# Substitutions in a minibinder against an acyl carrier protein

The target is an acyl carrier protein from Actinomycetes.

Target sequence: MTTTTVLDELRSMLVQVLDQYGLDDVEITRETSFHDDLGLESIDLVTLGSLLVEHYGEHVNLAAFLAELDIDRVIALTVGDLVDFVIARVA

Starting binder sequence: SNAEELGKDLEIVVFFHIVRVHANPEAAEEFLRFLDELGELPEQAEFARRLREVLEDDSLSAEERFDAQVEVMFEDRAERRAREAAAAQ

Structure prediction before any mutation:
Amino acid sequence: MTTTTVLDELRSMLVQVLDQYGLDDVEITRETSFHDDLGLESIDLVTLGSLLVEHYGEHVNLAAFLAELDIDRVIALTVGDLVDFVIARVA
Amino acid sequence: SNAEELGKDLEIVVFFHIVRVHANPEAAEEFLRFLDELGELPEQAEFARRLREVLEDDSLSAEERFDAQVEVMFEDRAERRAREAAAAQ
């Protein structure tokens, strides 16, 4: 599983989450922040977590990952952080 | 850092507590103290009450509690959106 493959898969999942906000051609890179750049609310991460389990399996547990972080890290969470998390769990 | 302005990012702080309690039930005491403070704000009293009811419901499994807490957050968002829609008319 390559970094590029995981990023592309996350882009697809994020399109599903962002659809409720009417965002069409949002550019998503490793540096994109969920809250600051995409404007996501924290409960949108619950929806994203369900998509991750559906795609990668139950060992990719986003809630467990977030519980390990300080709140300032959760607020500043980026797409790249999530890519790295997924790779660490599926590798 | 904007991360330290908890009153501006209430939704994130509540979610963080919910996630921590799910991972470690002992964190519930810290969440209860937070909910006591939140409940002192008139605009948040009903939200805090609903979260506390779920947290104190001993009949719920850990997974049921997490799902119920998240549902309270979705309901709160729906209520915020409904108020915004009404104000725009």

All structures are predicted, and every binding outcome is computed from them rather than measured.

## 1. V70W/M73V

With V70W/M73V, predicted binding weakens sharply relative to the starting design, which remains the baseline. In binder helix 4, Val70 originally rests against target Val46, and Met73 against target Ile43. The candidate cannot be placed reliably on the target, so its contacts offer no explanation, and neither substitution can be blamed alone.

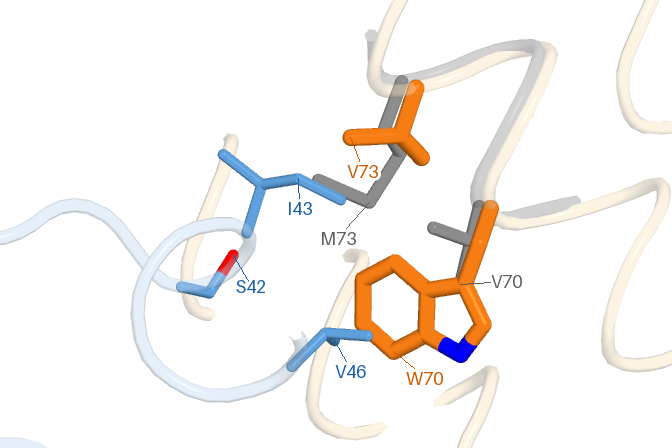
V70W/M73V near target Ser42, Ile43 and Val46, with old side chains in gray, new ones in orange and target residues in blue. The close-ups each come from a single predicted structure, whose polar contacts are dashed; some don't hold up in repeat predictions, and the text doesn't count them.

## 2. I12V/F74I

Versus the baseline, I12V/F74I is predicted to bind about equally well. In binder helix 1, the shorter Val12 keeps target Ile75 but no longer reaches target His35, while binder Ile74 meets target Ile43 as phenylalanine did. The surviving hydrophobic contacts may explain the tolerance. Neither substitution is kept.

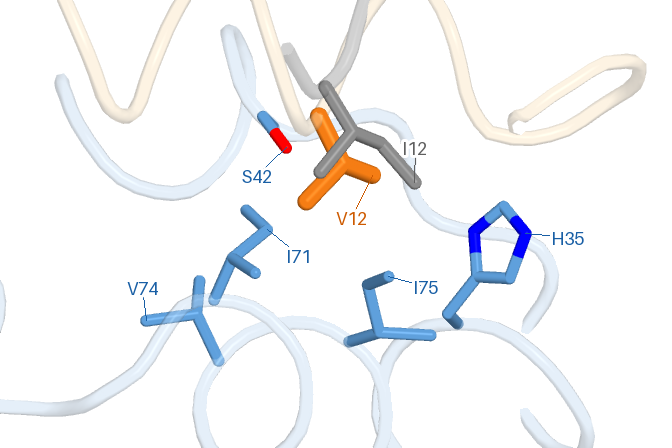
I12V beside target His35, Ser42, Ile71, Val74 and Ile75.

## 3. I12Y

Computationally, the binder carrying I12Y binds far more favorably than the baseline. Binder Ile12 touches only His35 and Ile75 of the target. Tyrosine keeps both, extends to target Leu40, Glu41, Ser42 and Val74, and hydrogen-bonds to the Leu40 backbone. A large ring with a polar tip appears to suit this site, where hydrophobic side chains lie beside accessible loop backbone. This candidate becomes the baseline.

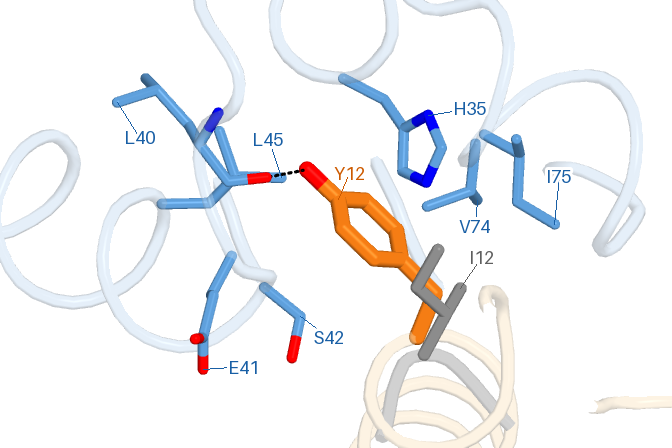
I12Y among target His35, Leu40, Glu41, Ser42, Val74 and Ile75.

## 4. Y12E

The next candidate carries Y12E, and its predicted affinity is much lower. Binder Glu12 hydrogen-bonds to target His35 and touches target Ile75, but gives up the rest of the tyrosine's contacts. One polar bond probably cannot replace that broad packing, and a carboxylate is costly to bury. Tyr12 stays in the binder.

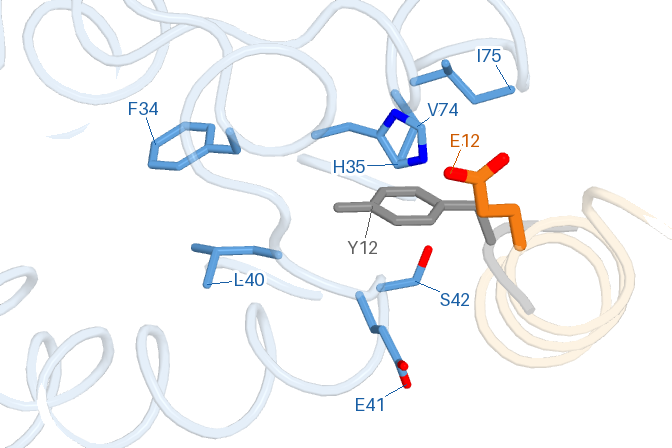
Y12E with target His35, Leu40, Glu41, Ser42 and Ile75.

## 5. R77Y

In the case of R77Y, modelled binding suffers. Binder Arg77 hydrogen-bonds to target Tyr21, lies against target Glu41 and Ile43, and forms a salt bridge with target Asp44. Tyrosine reproduces all of this except the salt bridge, which suggests that positive charge matters at this acidic patch. The baseline keeps its arginine.

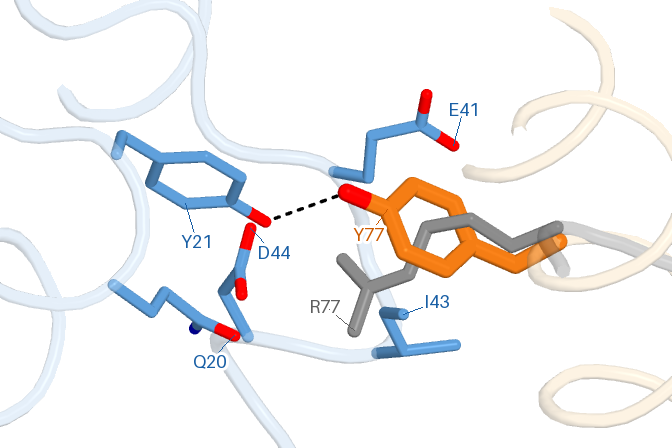
R77Y facing target Tyr21, Glu41, Ile43 and Asp44.

## 6. E11Y

With E11Y, predicted binding weakens greatly. Binder Glu11 sits close to the like charge of target Glu41, yet packs against target Ser42 and hydrogen-bonds to its side chain and backbone. Binder Tyr11 still touches target Glu41 but holds Ser42 only through its own backbone. Any relief of repulsion seems outweighed by the lost bonds or a poorly fitting ring, and the substitution is dropped.

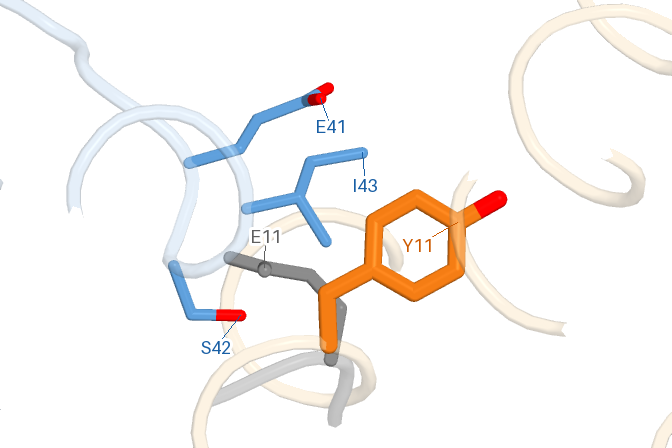
E11Y next to target Glu41, Ser42 and Ile43.

## 7. E11D/Y12I

Versus the baseline, E11D/Y12I is expected to bind worse. Binder Asp11 keeps side-chain hydrogen bonds to target Ser42 but loses the one from its own backbone, and binder Ile12 reaches only target Val74. The salt bridge from binder Arg77 to target Asp44 also gives way to one with target Glu41. Reduced packing at position 12 is a plausible cause, though the pair does not isolate it. The baseline stands.

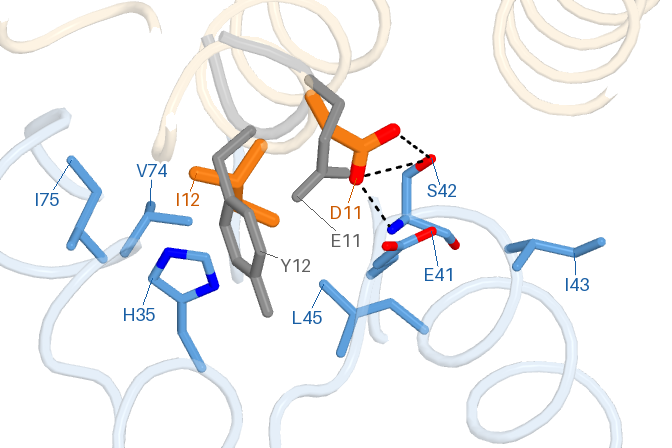
E11D/Y12I near target His35, Glu41, Ser42, Val74 and Ile75.

## 8. R77H/R81T

Computationally, the binder carrying R77H/R81T binds much less favorably than the baseline. Binder His77 touches target Ile43 and hydrogen-bonds to target Glu41, but loses the links to target Tyr21 and Asp44. Binder Thr81 makes no lasting contact, whereas Arg81 hydrogen-bonds to target Gln20. Shorter, largely neutral side chains probably serve this acidic surface poorly, and both arginines are retained.

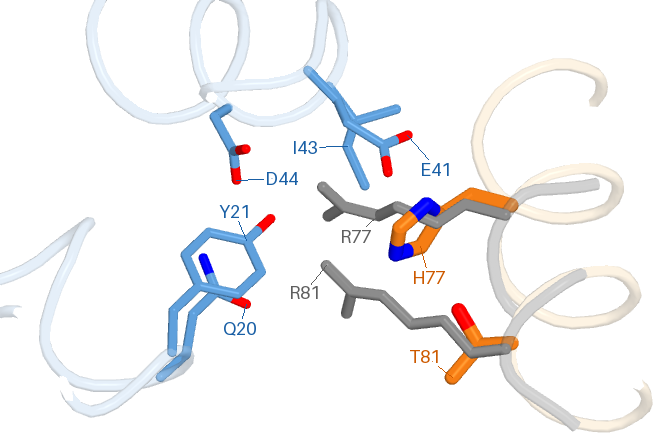
R77H/R81T opposite target Gln20, Tyr21, Glu41, Ile43 and Asp44.

## 9. D9L/F15L

As for D9L/F15L, predicted binding improves. Binder position 9 trades a hydrogen bond to target His35 for hydrophobic contact with target Ile75. Binder Leu15 keeps target Ser42 and Val46 and meets target Leu45 in place of Leu66. Nearby, binder Lys8 gains contact with target Glu41, while binder Glu11 loses its side-chain bonds to target Ser42.

A better hydrophobic fit, or less negative charge facing an acidic target, could explain the gain, but neither substitution is tested alone. Both enter the baseline.

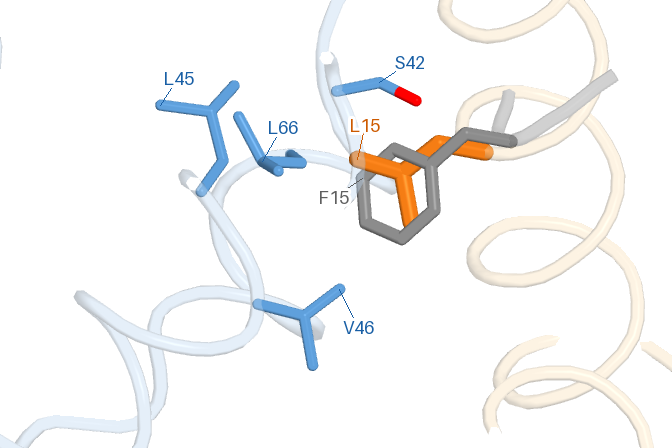
F15L among target Ser42, Leu45, Val46 and Leu66.

## 10. A78E

This candidate carries A78E, and its predicted affinity is maintained. Neither alanine nor glutamate at this position in binder helix 4 makes a persistent target contact, so the added charge probably stays in solvent. The baseline is unchanged.

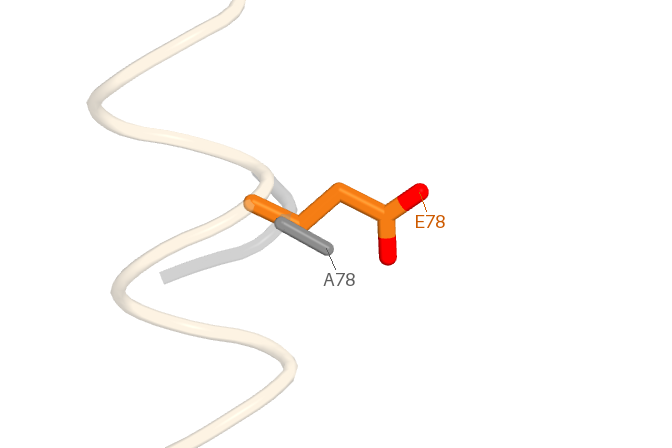
A78E, with no target residue close enough to be drawn.

## 11. F74W

With F74W, modelled binding holds steady. Binder Trp74 lies against target Ile43 just as phenylalanine does, and the larger ring finds no new partner. Together with the isoleucine in candidate 2, this suggests a hydrophobic contact that accepts several shapes. The substitution is not kept.

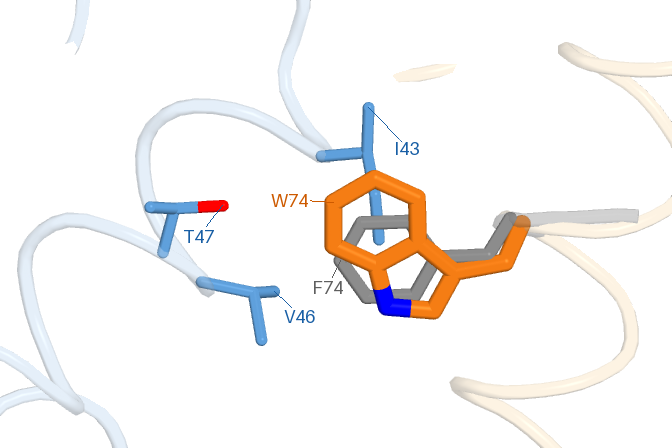
F74W beside target Ile43, Val46 and Thr47.

## 12. E11Y/R80V

Versus the baseline, E11Y/R80V is predicted to bind far worse. Binder Tyr11 keeps the backbone bond to target Ser42 and touches target Ile43. Binder Val80 loses the salt bridge to target Glu41, and binder Arg81 switches to that residue from target Gln20. Because E11Y alone is damaging in candidate 6, the cost of R80V is uncertain. Both are dropped.

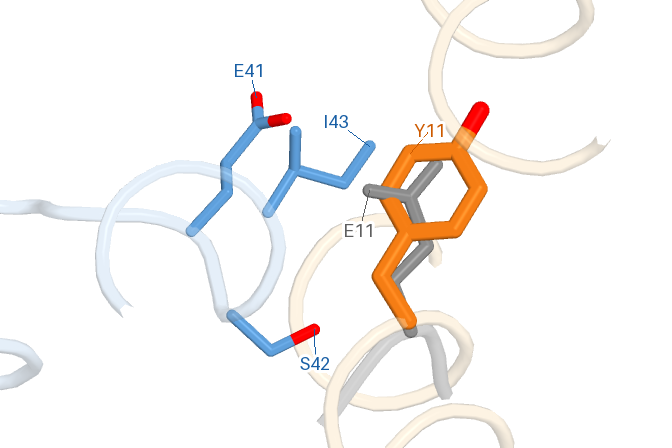
E11Y alongside target Glu41, Ser42 and Ile43.

## 13. Y12I

Computationally, the binder carrying Y12I compares very unfavorably with the baseline. Binder Ile12 retains target His35 and Ser42 but loses target Leu40, Glu41, Leu45 and Ile75, along with the hydrogen bond to the loop. This single reversal supports the inference that a short, branched side chain cannot fill the site. The tyrosine stays.

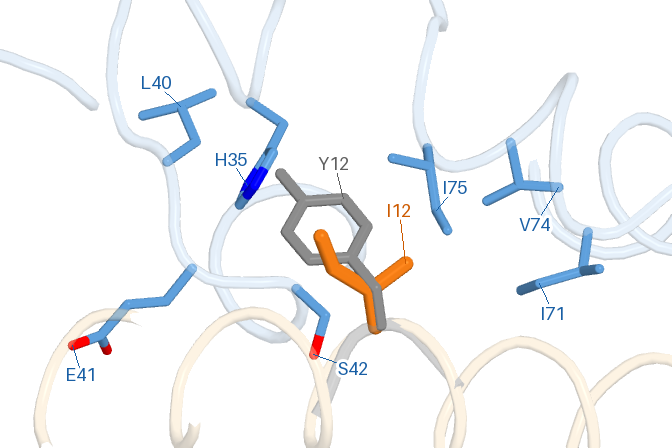
Y12I among target His35, Leu40, Glu41, Ser42 and Ile75.

## 14. V70L

Here the substitution is V70L, and expected affinity is about the same. Binder Leu70 preserves the contact with target Val46, which binder Phe74 now also touches. A modestly larger aliphatic group seems to fit without benefit, and the baseline keeps valine.

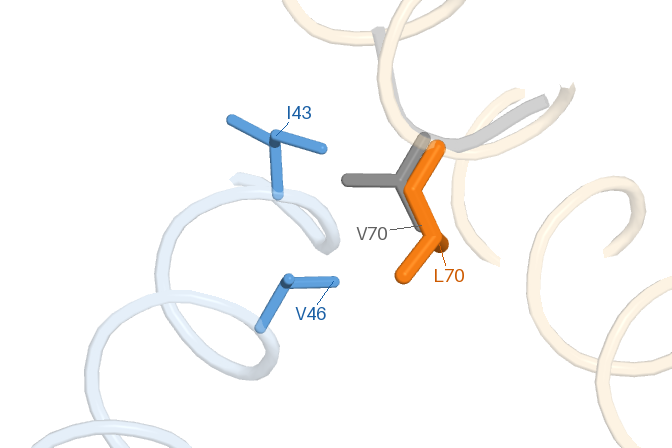
V70L near target Ile43 and Val46.

## 15. V13Y/F16I

In the case of V13Y/F16I, predicted binding is essentially unaffected. Binder Tyr13 touches target Ile71 as valine does, and binder Ile16 keeps target Ile71 while exchanging target Asp70 for Val74. Binder Arg20 gains contact with target Ala67 and a hydrogen bond to the target Leu69 backbone, while binder Tyr12 stops packing against target Leu40. These shifts may offset one another. Neither substitution is adopted.

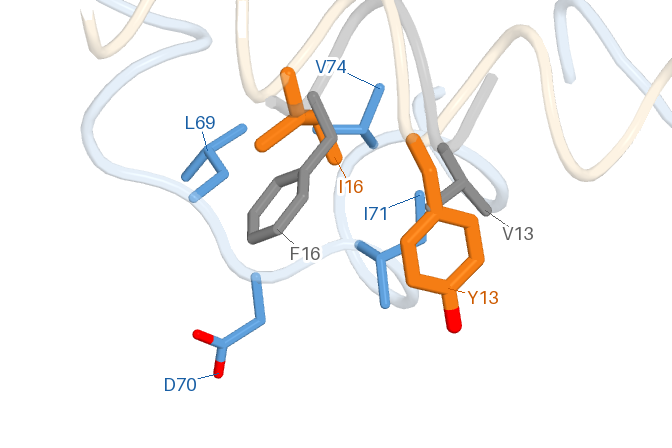
V13Y/F16I facing target Leu69, Asp70, Ile71 and Val74.

## 16. Y12I/F16Q

With Y12I/F16Q, computed binding weakens sharply. Binder Ile12 touches only target Ile71 and Val74, leaving the Leu40 loop. Binder Gln16 gives up target Asp70 and Ile71 for contact with target Ala67 and hydrogen bonds to the backbone of target Leu66 and Leu69. Y12I alone produces a large predicted loss, so the glutamine's effect is unresolved. The baseline is retained.

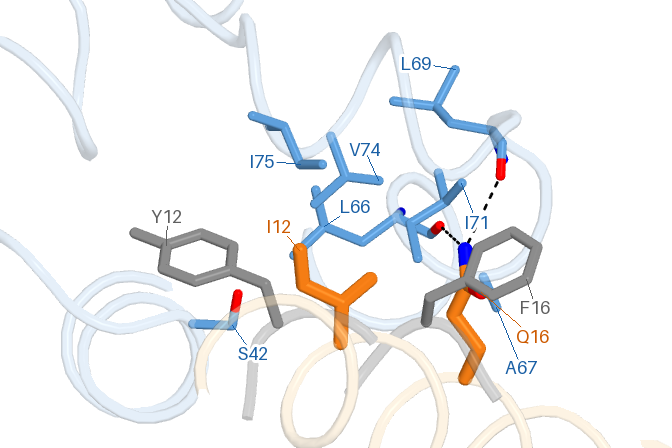
Y12I/F16Q with target Leu66, Ala67, Leu69, Ile71 and Val74.

## 17. F16M

Versus the baseline, F16M is modelled to bind about as well. Binder Met16 covers target Ile71 and Val74 instead of Asp70 and Ile71, so an aromatic ring seems unnecessary here. Binder Tyr12 also gains target Ile71 and Val74 while losing its packing and hydrogen bond with target Leu40. That exchange suggests that the tyrosine's broad packing matters more than this particular bond. The substitution is not carried forward.

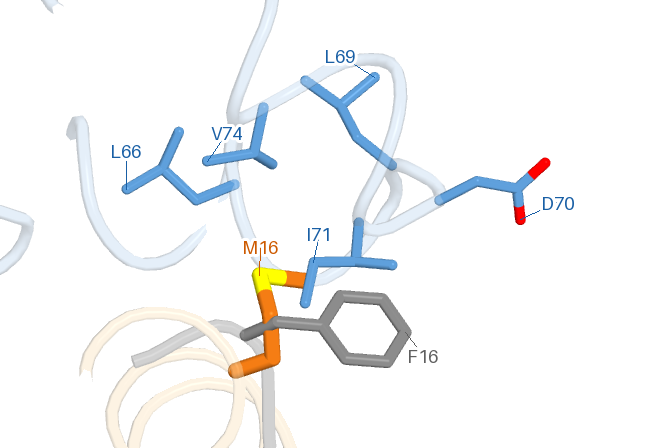
F16M beside target Leu66, Leu69, Asp70, Ile71 and Val74.

## 18. Y12T/F74R

Computationally, the binder carrying Y12T/F74R binds far less favorably than the baseline. Binder Thr12 offers only a backbone hydrogen bond to target Ser42, with none of the tyrosine's packing. Binder Arg74 still touches target Ile43, and binder Arg81 replaces Arg80 in pairing with target Glu41. Earlier candidates point to position 12 as the likely cause, although F74R may contribute. Neither is kept.

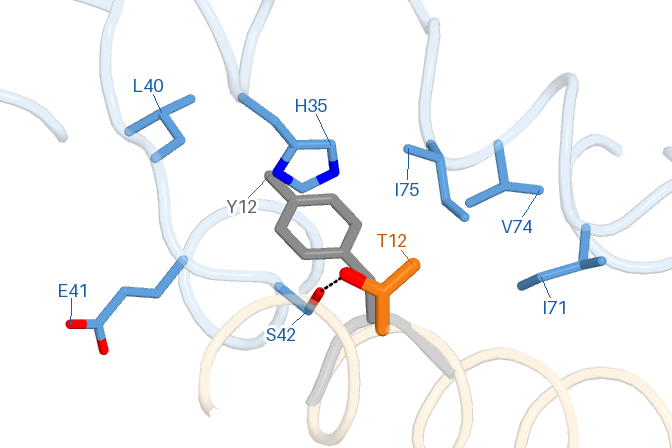
Y12T near target His35, Leu40, Glu41, Ser42 and Ile75.

## 19. E11R

This candidate carries E11R, and its predicted affinity improves. Binder Arg11 keeps the backbone hydrogen bond to target Ser42 and removes the like-charge pairing with target Glu41. It forms no salt bridge of its own, and binder Arg77 loses its bridge to that glutamate, so the gain may reflect longer-range attraction to the acidic surface. Removing the negative charge is probably not sufficient, since tyrosine also does so and fares badly. E11R enters the baseline.

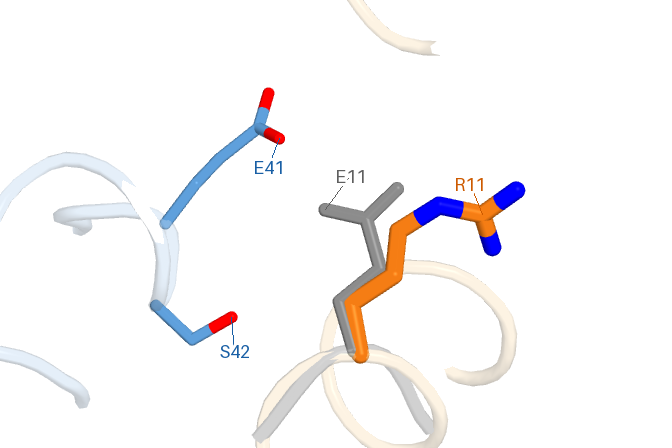
E11R next to target Glu41 and Ser42.

## The best-ranked design

The best design overall is candidate 19, which carries D9L/E11R/I12Y/F15L. It is predicted to bind far better than the starting design, and its interface is modelled with confidence.

Final binder sequence: SNAEELGKLLRYVVLFHIVRVHANPEAAEEFLRFLDELGELPEQAEFARRLREVLEDDSLSAEERFDAQVEVMFEDRAERRAREAAAAQ

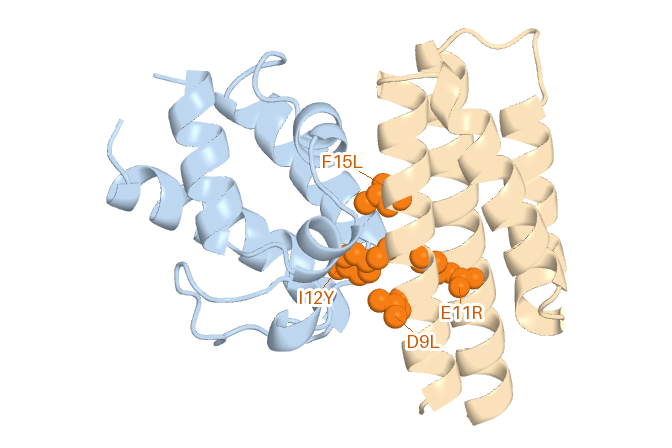
The whole final complex, with the target in pale blue, the binder in pale orange and the D9L/E11R/I12Y/F15L side chains as orange spheres.

## What the target wants from a binder

The predictions most clearly favor tyrosine at binder position 12, spanning target His35, Ile75 and the stretch from Leu40 to Ser42. Around it in helix 1, they favor arginine at position 11, near target Glu41, and the leucine pair at 9 and 15, against target Ile75, Leu45 and Val46. Binder positions 13, 16 and 19 extend the hydrophobic face toward target Ile71, Leu66 and Ala67, with some freedom of shape at 13 and 16.

In binder helix 4, the predictions favor keeping Arg77 paired with target Asp44 and Tyr21. Binder Arg80 and Arg81 add contacts with target Glu41 and Gln20, though their separate value is untested. Hydrophobic residues at binder positions 70, 73 and 74 cover target Val46 and Ile43, and enlarging 70 to leucine or 74 to tryptophan brings no predicted gain.

The predictions disfavor smaller or acidic replacements for binder Tyr12, tyrosine at position 11, loss of positive charge at 77, and the combination V70W/M73V.